# Redesigning a nanobody interface on the PUA domain of a tRNA pseudouridine synthase B

The target was the PUA domain of the probable tRNA pseudouridine synthase B from *Pyrococcus horikoshii*, and the binder was a nanobody. Residues are numbered sequentially along each chain.

Target sequence: LPKIWIKDSAVAAVAHGANLTVPGIVKLNVGIKRGDLVAIMTLKDELVALGKAMMTSQEMMQRSKGIAVDVEKVFM

Starting nanobody: QVQLQESGGGLVQAGGSLRLSCAASGNTFRKYAMGWYRQAPGKEREFVAAISKHHMTQYADSVKGRFTISRDNAKNTVYLQMNSLKPEDTAVYYCASGFESYWGQGTQVTVSS

Modelled complex:
């Protein structure tokens, strides 16, 4: 799956089911399209959640805010 | 309007390291995502790495773990730290901004065995 790595400060919120917003992202794979299933990861490469991308990779890189991933299933 | 100038290329032995720099000029540099692309002779230009204005990063699979992109917004400069270089990294490296809206002239990187 395409991966999005998030800040330590965002992990708890996502683990409790909050959607991932752009400011929480540290790095991401290229080629994510809207609607893709993506894996949200800690910086230690631990799976936090799966969700539906609400932005492309380019949009996530360009925007300062907004929902990047609609979180669907939490693993933490 | 953004003008981009790459530097830091050269000849290096396999396993070695280089640090590329890209100096940008222009009023709105800090508003752009910045990226590195490369083109080997006879091949299409390929994506290497990108960094957003908020320091979010992306890497091509072929360089993941070996290359690190960074930016210094006070100096209007983006960097590519290239470690564990391989002969297949030989290419002209281009700095780009605005997702390919502006390009530099390129700097040659040659990795020998």
């Amino acid at each position: 799956l395409p991966k999005i790595w998030i800040k330590d400060s965002a992990v708890a919120a996502v683990a409790h089911g909050a959607n991932l917003t752009v400011p929480g992202i540290v790095k991401l794979n290229v080629g994510i399209k809207r609607g893709d299933l993506v894996a949200i990861m800690t910086l230690k490469d631990e799976l936090v959640a799966l969700g539906k991308a609400m932005m492309t990779s380019q949009e996530m890189m360009q925007r300062s805010k907004g929902i990047a991933v609609d979180v669907e299933k939490v693993f933490m | 309007q953004v003008q981009l100038q790459e530097s830091g290329g050269g000849l290096v032995q396999a396993g070695g390291s280089l640090r590329l720099s890209c100096a940008a000029s222009g009023n709105t540099f800090r508003k752009y995502a910045m990226g590195w692309y490369r083109q080997a002779p006879g091949k299409e230009r390929e994506f290497v790495a990108a960094i957003s204005k908020h320091h979010m990063t992306q890497y091509a699979d072929s360089v993941k773990g070996r290359f690190t992109i960074s930016r210094d917004n006070a100096k209007n400069t983006v960097y590519l730290q290239m470690n564990s270089l391989k002969p297949e990294d030989t290419a002209v490296y281009y700095c780009a901004s605005g997702f390919e809206s502006y390009w530099g002239q390129g700097t040659q990187v040659t990795v020998s065995s």

All structures and outcomes here were computed, not measured: each effect was inferred by comparing the interface scores that a structure prediction model gave to the designs.

## F99 and the neighbouring CDR2 residues

The first variant combined I51F in CDR2 with F99I in CDR3. In the starting design, I51 made only slight contact with the target's M61, whereas F99 lay against Q58, M61 and Q62 of the target. The double mutant underperformed the starting design in silico, which therefore remained the working design. The model gave no dependable placement for either new side chain. Isoleucine is smaller than phenylalanine and has no ring, so F99I may have given up contact area, but the pairing leaves the blame unassigned.

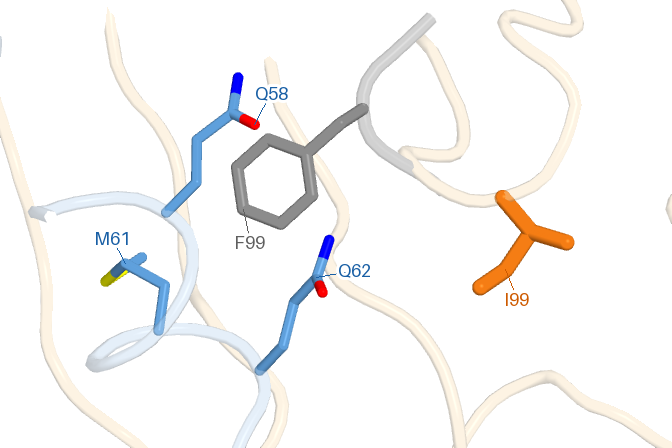
F99I laid onto the earlier design's pose, with the old side chain in gray, the new one in orange and target residues Q58, M61 and Q62 in blue. The close-ups each come from a single predicted structure, whose polar contacts are dashed; only those that persist from model to model count as bonds in the text.

The next variant carried S52T and F99Y. S52, in CDR2, rested on the target's M61, and F99 covered the same three helix residues as before. Predicted affinity was lower than that of the working design, which was kept. No reliable new contacts could be read. Tyrosine retains the aromatic ring but adds a polar hydroxyl, which may be unwelcome beside M61; the threonine could equally have contributed.

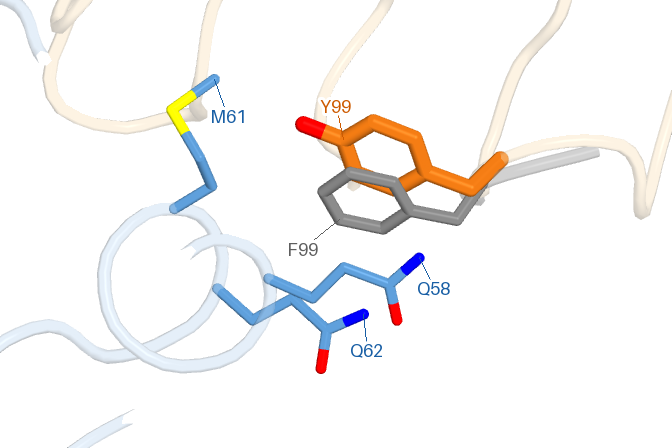
F99Y laid onto the earlier design's pose, near target residues Q58, M61 and Q62.

## The CDR2 stretch from A50 to M56

A50F and S52D were then introduced together. Both original residues faced the target's M61, A50 only marginally and S52 more fully. The variant ranked lower than the working design, which again stood. Its binding arrangement was too uncertain to supply contacts. A bulky ring at position 50 and a negative charge at position 52 are both plausible burdens next to a nonpolar methionine, and the result does not separate them.

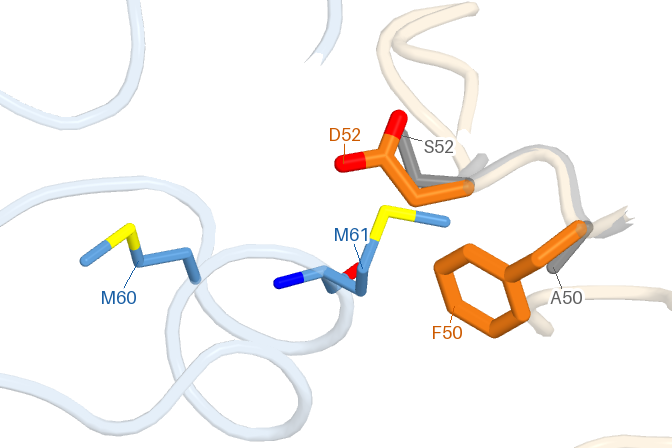
A50F and S52D laid onto the earlier design's pose, beside target residues M60 and M61.

Another variant paired K53L with M56Y. K53 sat at the margin, lightly touching the target's Q62 and S64. M56 was far more engaged, reaching I25, L28, M60 and M61 on the target. The modelled interface deteriorated, and the working design was left unchanged. Neither replacement could be placed with confidence. Tyrosine is bulkier and more polar than methionine, which may not suit this largely nonpolar group, although the loss of the lysine cannot be excluded as a cause.

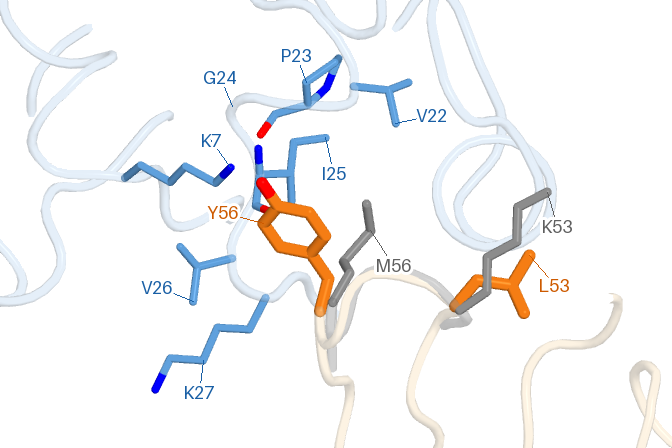
M56Y and K53L laid onto the earlier design's pose, with target residues including V22, I25, V26 and K27.

## Position 52 and the strand-pairing segment

S52K and T57A came next. S52 still lay on M61, while T57 held backbone-to-backbone hydrogen bonds with the target's V26 and L28. Predicted binding was reduced relative to the working design, and neither mutation was carried forward. The model offered no trustworthy pose from which to judge whether the backbone pairing survived. The long, charged lysine may have fitted poorly against M61, but T57A was present too.

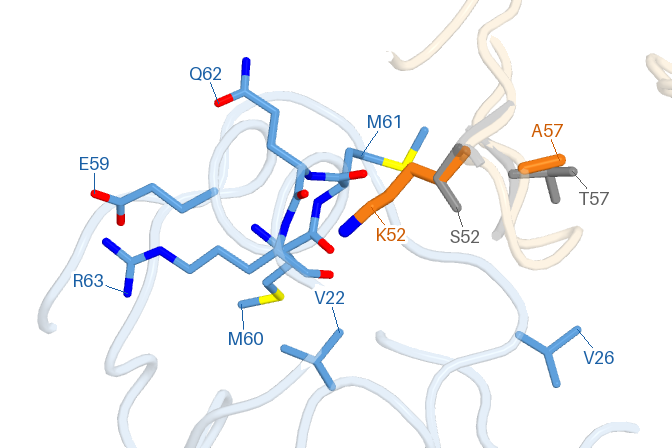
S52K and T57A laid onto the earlier design's pose, with target residues including V26, M60, M61 and Q62.

In the following variant, H55Y was combined with Q58E. H55 was a minor contact near the target's V26. Q58 did more: it lay against L28, V30 and M61, and its side chain hydrogen-bonded to the backbone of N29. In silico, the pair underperformed the working design, which was retained. New contacts could not be assigned. Glutamate is close to glutamine in size but carries a negative charge, a likely cost among nonpolar target residues, with the caveat that H55Y was not tested alone.

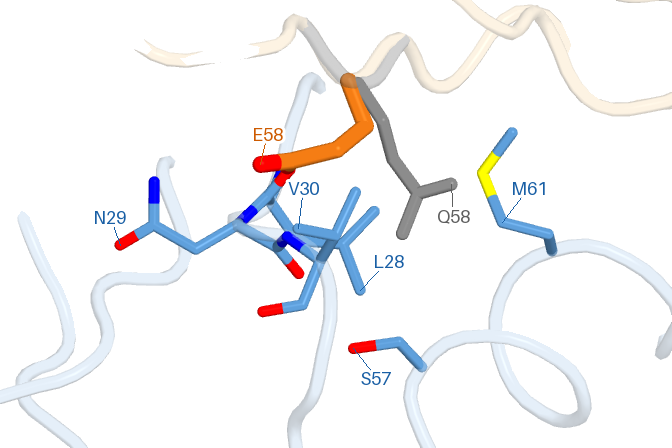
Q58E laid onto the earlier design's pose, near target residues L28, N29, V30, S57 and M61.

S52N and M56I were tested together against the same working design. S52 contributed its contact with M61, and M56 its broad contact with I25, L28, M60 and M61. The double mutant ranked lower and was set aside. The predicted arrangement was again too doubtful to interpret. Isoleucine is nonpolar like methionine but shorter and branched, so it may have reached fewer of those residues; the effect of S52N was not isolated.

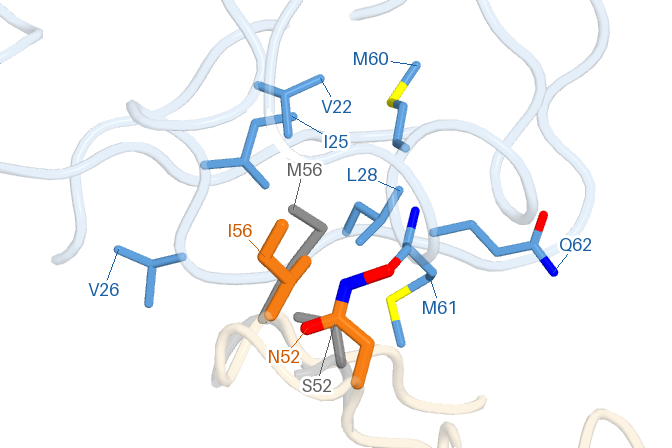
M56I and S52N near target residues including I25, L28, M60 and M61.

The variant that followed joined S52T to T57S, altering the residue against M61 and the one paired through its backbone with V26 and L28. Its predicted affinity was lower, so the working design did not change. Both substitutions are chemically mild, and without a reliable pose the contacts do not explain the loss.

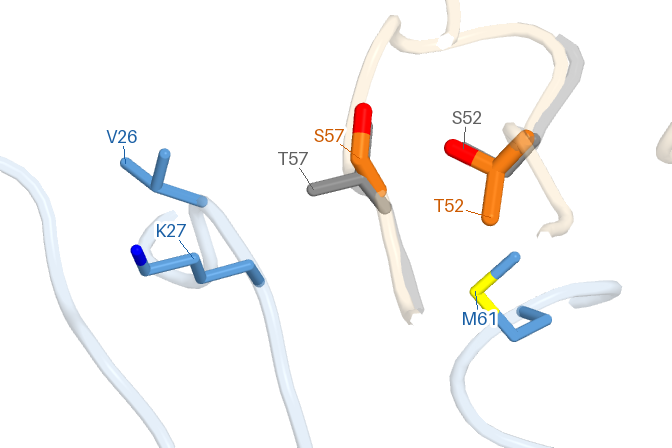
S52T and T57S laid onto the earlier design's pose, with target residues V26, K27 and M61.

T57V and F99G were then combined, affecting the backbone-paired position in CDR2 and the aromatic contact with Q58, M61 and Q62. The modelled interface worsened, and the working design was kept. No firm contacts emerged for the new residues. Glycine has no side chain with which to replace phenylalanine's contact area, a probable source of loss, though T57V may have shared in it.

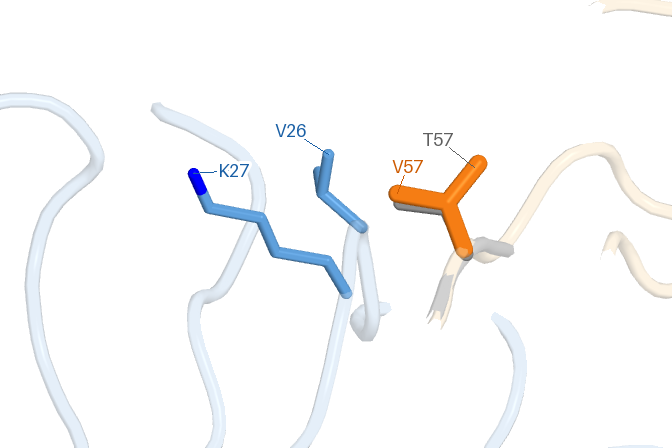
T57V laid onto the earlier design's pose, near target residues V26 and K27.

## Position 58 and its neighbours

Q58M was made as a single mutation. The glutamine it replaced touched the target's L28, V30 and M61 and hydrogen-bonded through its side chain to the backbone of N29. This variant far outperformed its parent in silico and became the working design. M58 kept the contacts with L28, V30 and M61 and also lay against N29, although the side-chain hydrogen bond was gone. Elsewhere, the backbone of the binder's A33 gained a hydrogen bond to Q62. The likely reason is that a long, nonpolar side chain suits L28, V30 and M61 better than a polar one.

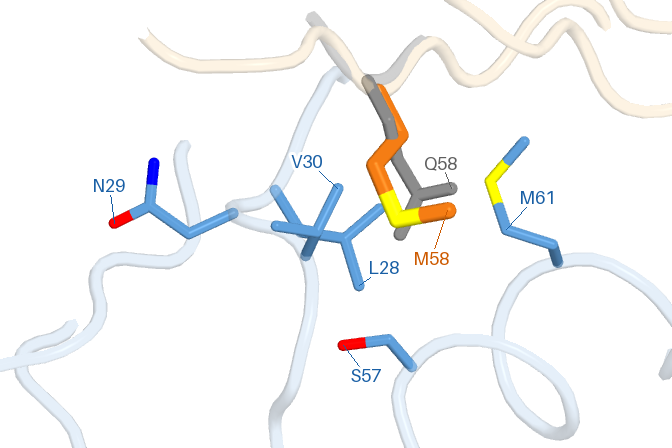
Q58M beside target residues L28, N29, V30, S57 and M61.

On this new background, T57P was tested alone. T57 still formed its backbone hydrogen bonds with V26 and L28. Predicted binding fell sharply, and the working design, with M58, was retained. The variant had no dependable pose. Proline cannot form the full set of backbone hydrogen bonds open to other residues, which probably makes it a poor fit at a position engaged through its backbone.

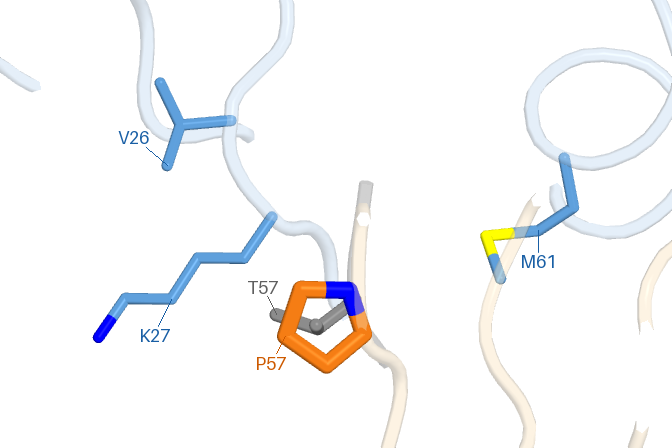
T57P near target residues V26, K27 and M61.

S52N and M56I were now tried together again, this time alongside M58. As before, S52 faced M61, and M56 spanned I25, L28, M60 and M61. The variant ranked far lower than the working design, which stayed in place. Its contacts could not be read reliably. The result is consistent with isoleucine being too short to cover what methionine covered, but the pair was still not separated.

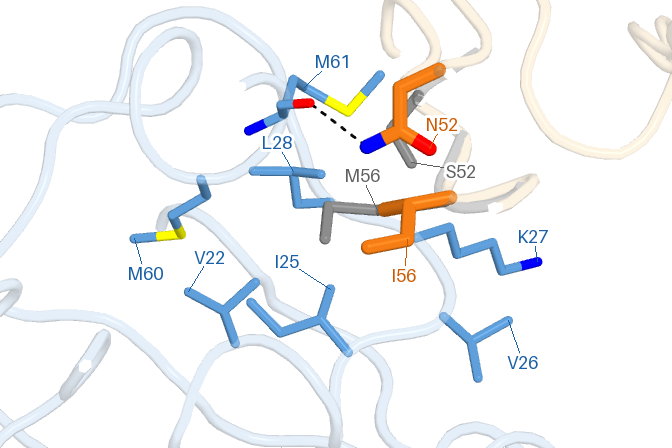
M56I and S52N near target residues including I25, L28, M60 and M61.

I51L and M58V formed the next variant. I51 only grazed M61, while M58 held L28, N29, V30 and M61. In silico, the double mutant fell far behind, and M58 was kept in the working design. No settled contacts were predicted. Valine is nonpolar but shorter than methionine, so lost reach at position 58 is a reasonable inference, with some doubt left by I51L.

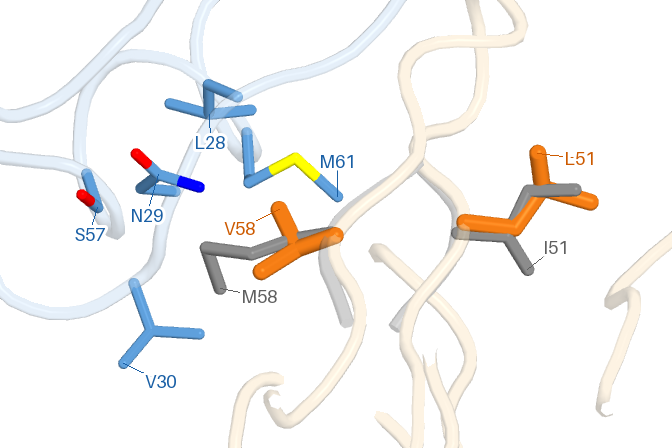
M58V and I51L beside target residues L28, N29, V30, S57 and M61.

## CDR1 and the edge of CDR2

A33I, in CDR1, was combined with T57E. A33 had a backbone hydrogen bond to the target's Q62, and T57 had its two backbone partners, V26 and L28. Predicted affinity was higher, and both mutations entered the working design. I33 lay against M61 and Q62, and E57 preserved the backbone pairing. The binder's Y59 gained backbone hydrogen bonds with L28 and V30, and M58 now also touched S57, while K53 and H54 lost their hydrogen bonds to S64. The larger nonpolar side chain at position 33 may have helped by covering M61, but the gain belongs to the pair.

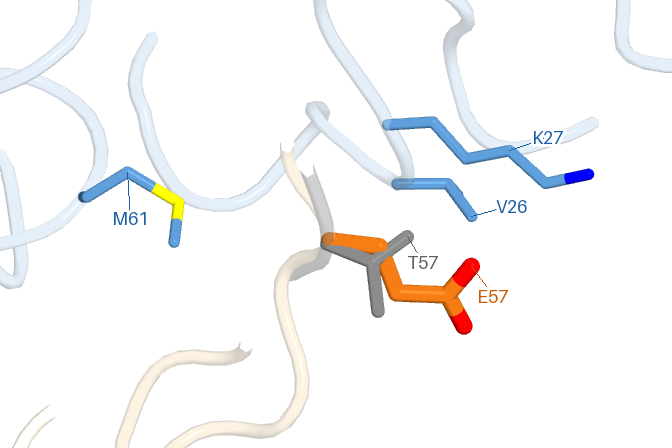
T57E near target residues V26, K27 and M61.

A50S was then tested by itself. A50 made only slight contact with M61. The variant ranked far lower, and alanine was retained. S50 touched M61 just as lightly as before, so the contacts do not explain the size of the predicted loss.

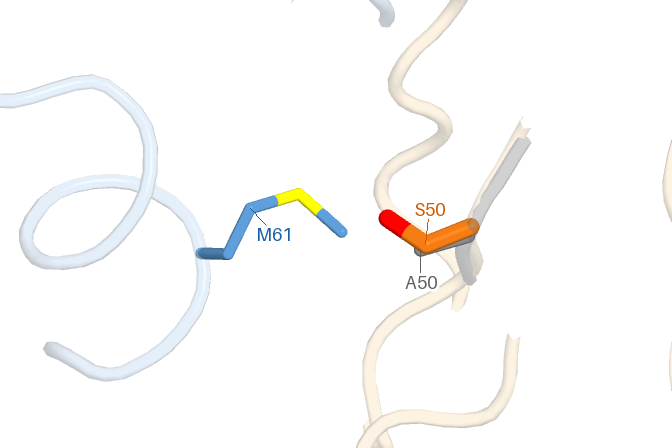
A50S beside target residue M61.

E57F replaced the glutamate of the working design, which was paired through its backbone with V26 and L28. The modelled interface deteriorated markedly, and E57 was kept. F57 preserved both backbone bonds and even lay against V26 and K27. However, Y59 lost its backbone bonds with L28 and V30, and M58 lost S57, while H54 regained a hydrogen bond to S64. Exchanging a charged side chain for a large aromatic one seems to have cost more than its added contact returned.

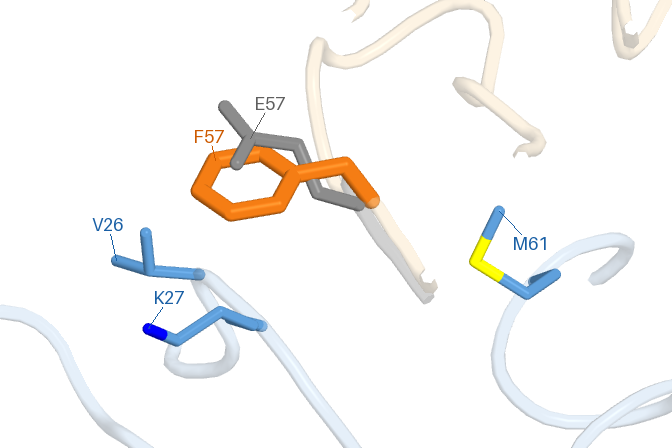
E57F near target residues V26, K27 and M61.

E57T and M58A were introduced together. E57 held the same backbone pairing, and M58 covered L28, V30, S57 and M61. Predicted binding was greatly reduced, leaving the working design intact. T57 maintained its backbone bonds, but A58 reached only M61. The backbone bonds of Y59 disappeared, while H54 again hydrogen-bonded to S64. Alanine's small side chain probably accounts for the lost contacts at position 58; how much E57T added to the decline is unknown.

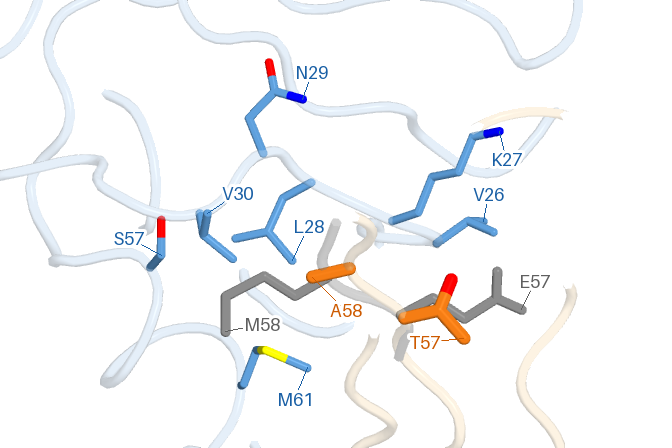
M58A and E57T with target residues including V26, L28, V30 and M61.

## Position 52 and CDR3

S52N was paired with E100G. S52 lay against M61, and E100, in CDR3, had no lasting contact with the target. The variant ranked higher than its parent, and both mutations were carried forward. The side chain of N52 formed a hydrogen bond to the backbone of M61, whereas G100 remained without a stable contact. Asparagine's polar amide may therefore have helped, but an effect of E100G cannot be ruled out.

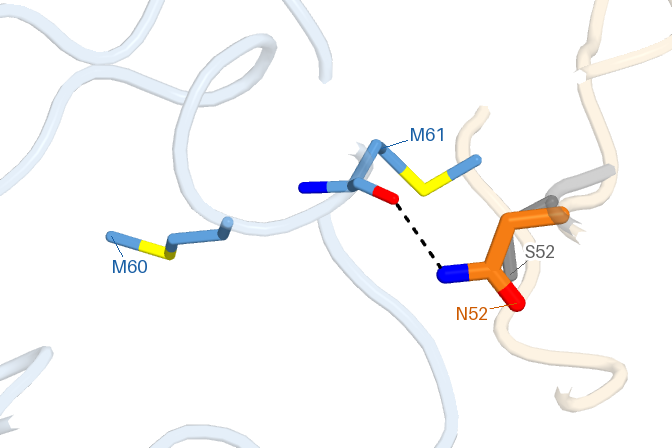
S52N beside target residues M60 and M61.

## The final design

This last variant was the best overall, with a predicted interface far better than that of the starting design. It carried A33I, S52N, T57E, Q58M and E100G, and its pose was predicted with confidence.

Final nanobody: QVQLQESGGGLVQAGGSLRLSCAASGNTFRKYIMGWYRQAPGKEREFVAAINKHHMEMYADSVKGRFTISRDNAKNTVYLQMNSLKPEDTAVYYCASGFGSYWGQGTQVTVSS

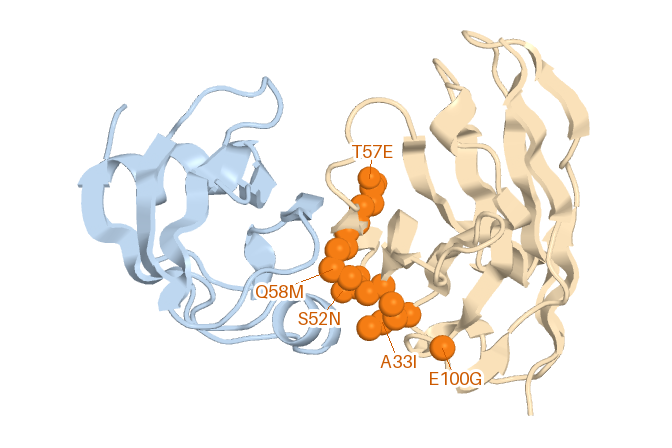
The whole final complex, with the target in pale blue, the binder in pale orange and the side chains that differ from the start shown as orange spheres.

## What this target wants from a binder

The predictions favor a largely nonpolar CDR2 surface set against the target's strand residues V26 to V30 and the helix around M61. Position 58 gives the clearest lesson. Methionine far outranked glutamine as a single change, while glutamate, valine and alanine all appeared in variants that fared worse. A long, uncharged, nonpolar side chain is favored there. M56 plays a similar part against I25, L28, M60 and M61, and variants with tyrosine or isoleucine in its place ranked lower, though always with a second mutation.

Position 57 needs a residue that allows backbone pairing with V26 and L28. Proline is best avoided, and phenylalanine was far worse than glutamate even with that pairing intact. Glutamate is the favored choice; it lies near the positively charged K27, which may help, but it arrived together with A33I. Isoleucine at position 33 is a reasonable companion, as it covers M61 and Q62.

At position 52, asparagine can hydrogen-bond to the backbone of M61. It is favored alongside an intact M56, although its benefit was never separated from that of E100G. Threonine, aspartate and lysine gave no gain there in the combinations tried. F99 should stay, since isoleucine, tyrosine and glycine all accompanied losses, and A50 is best left alone, even against a change as small as serine. Unchanged framework residues also contribute: F47 rests on V30, and K64 on W5, though K64 lies close to the like-charged K27.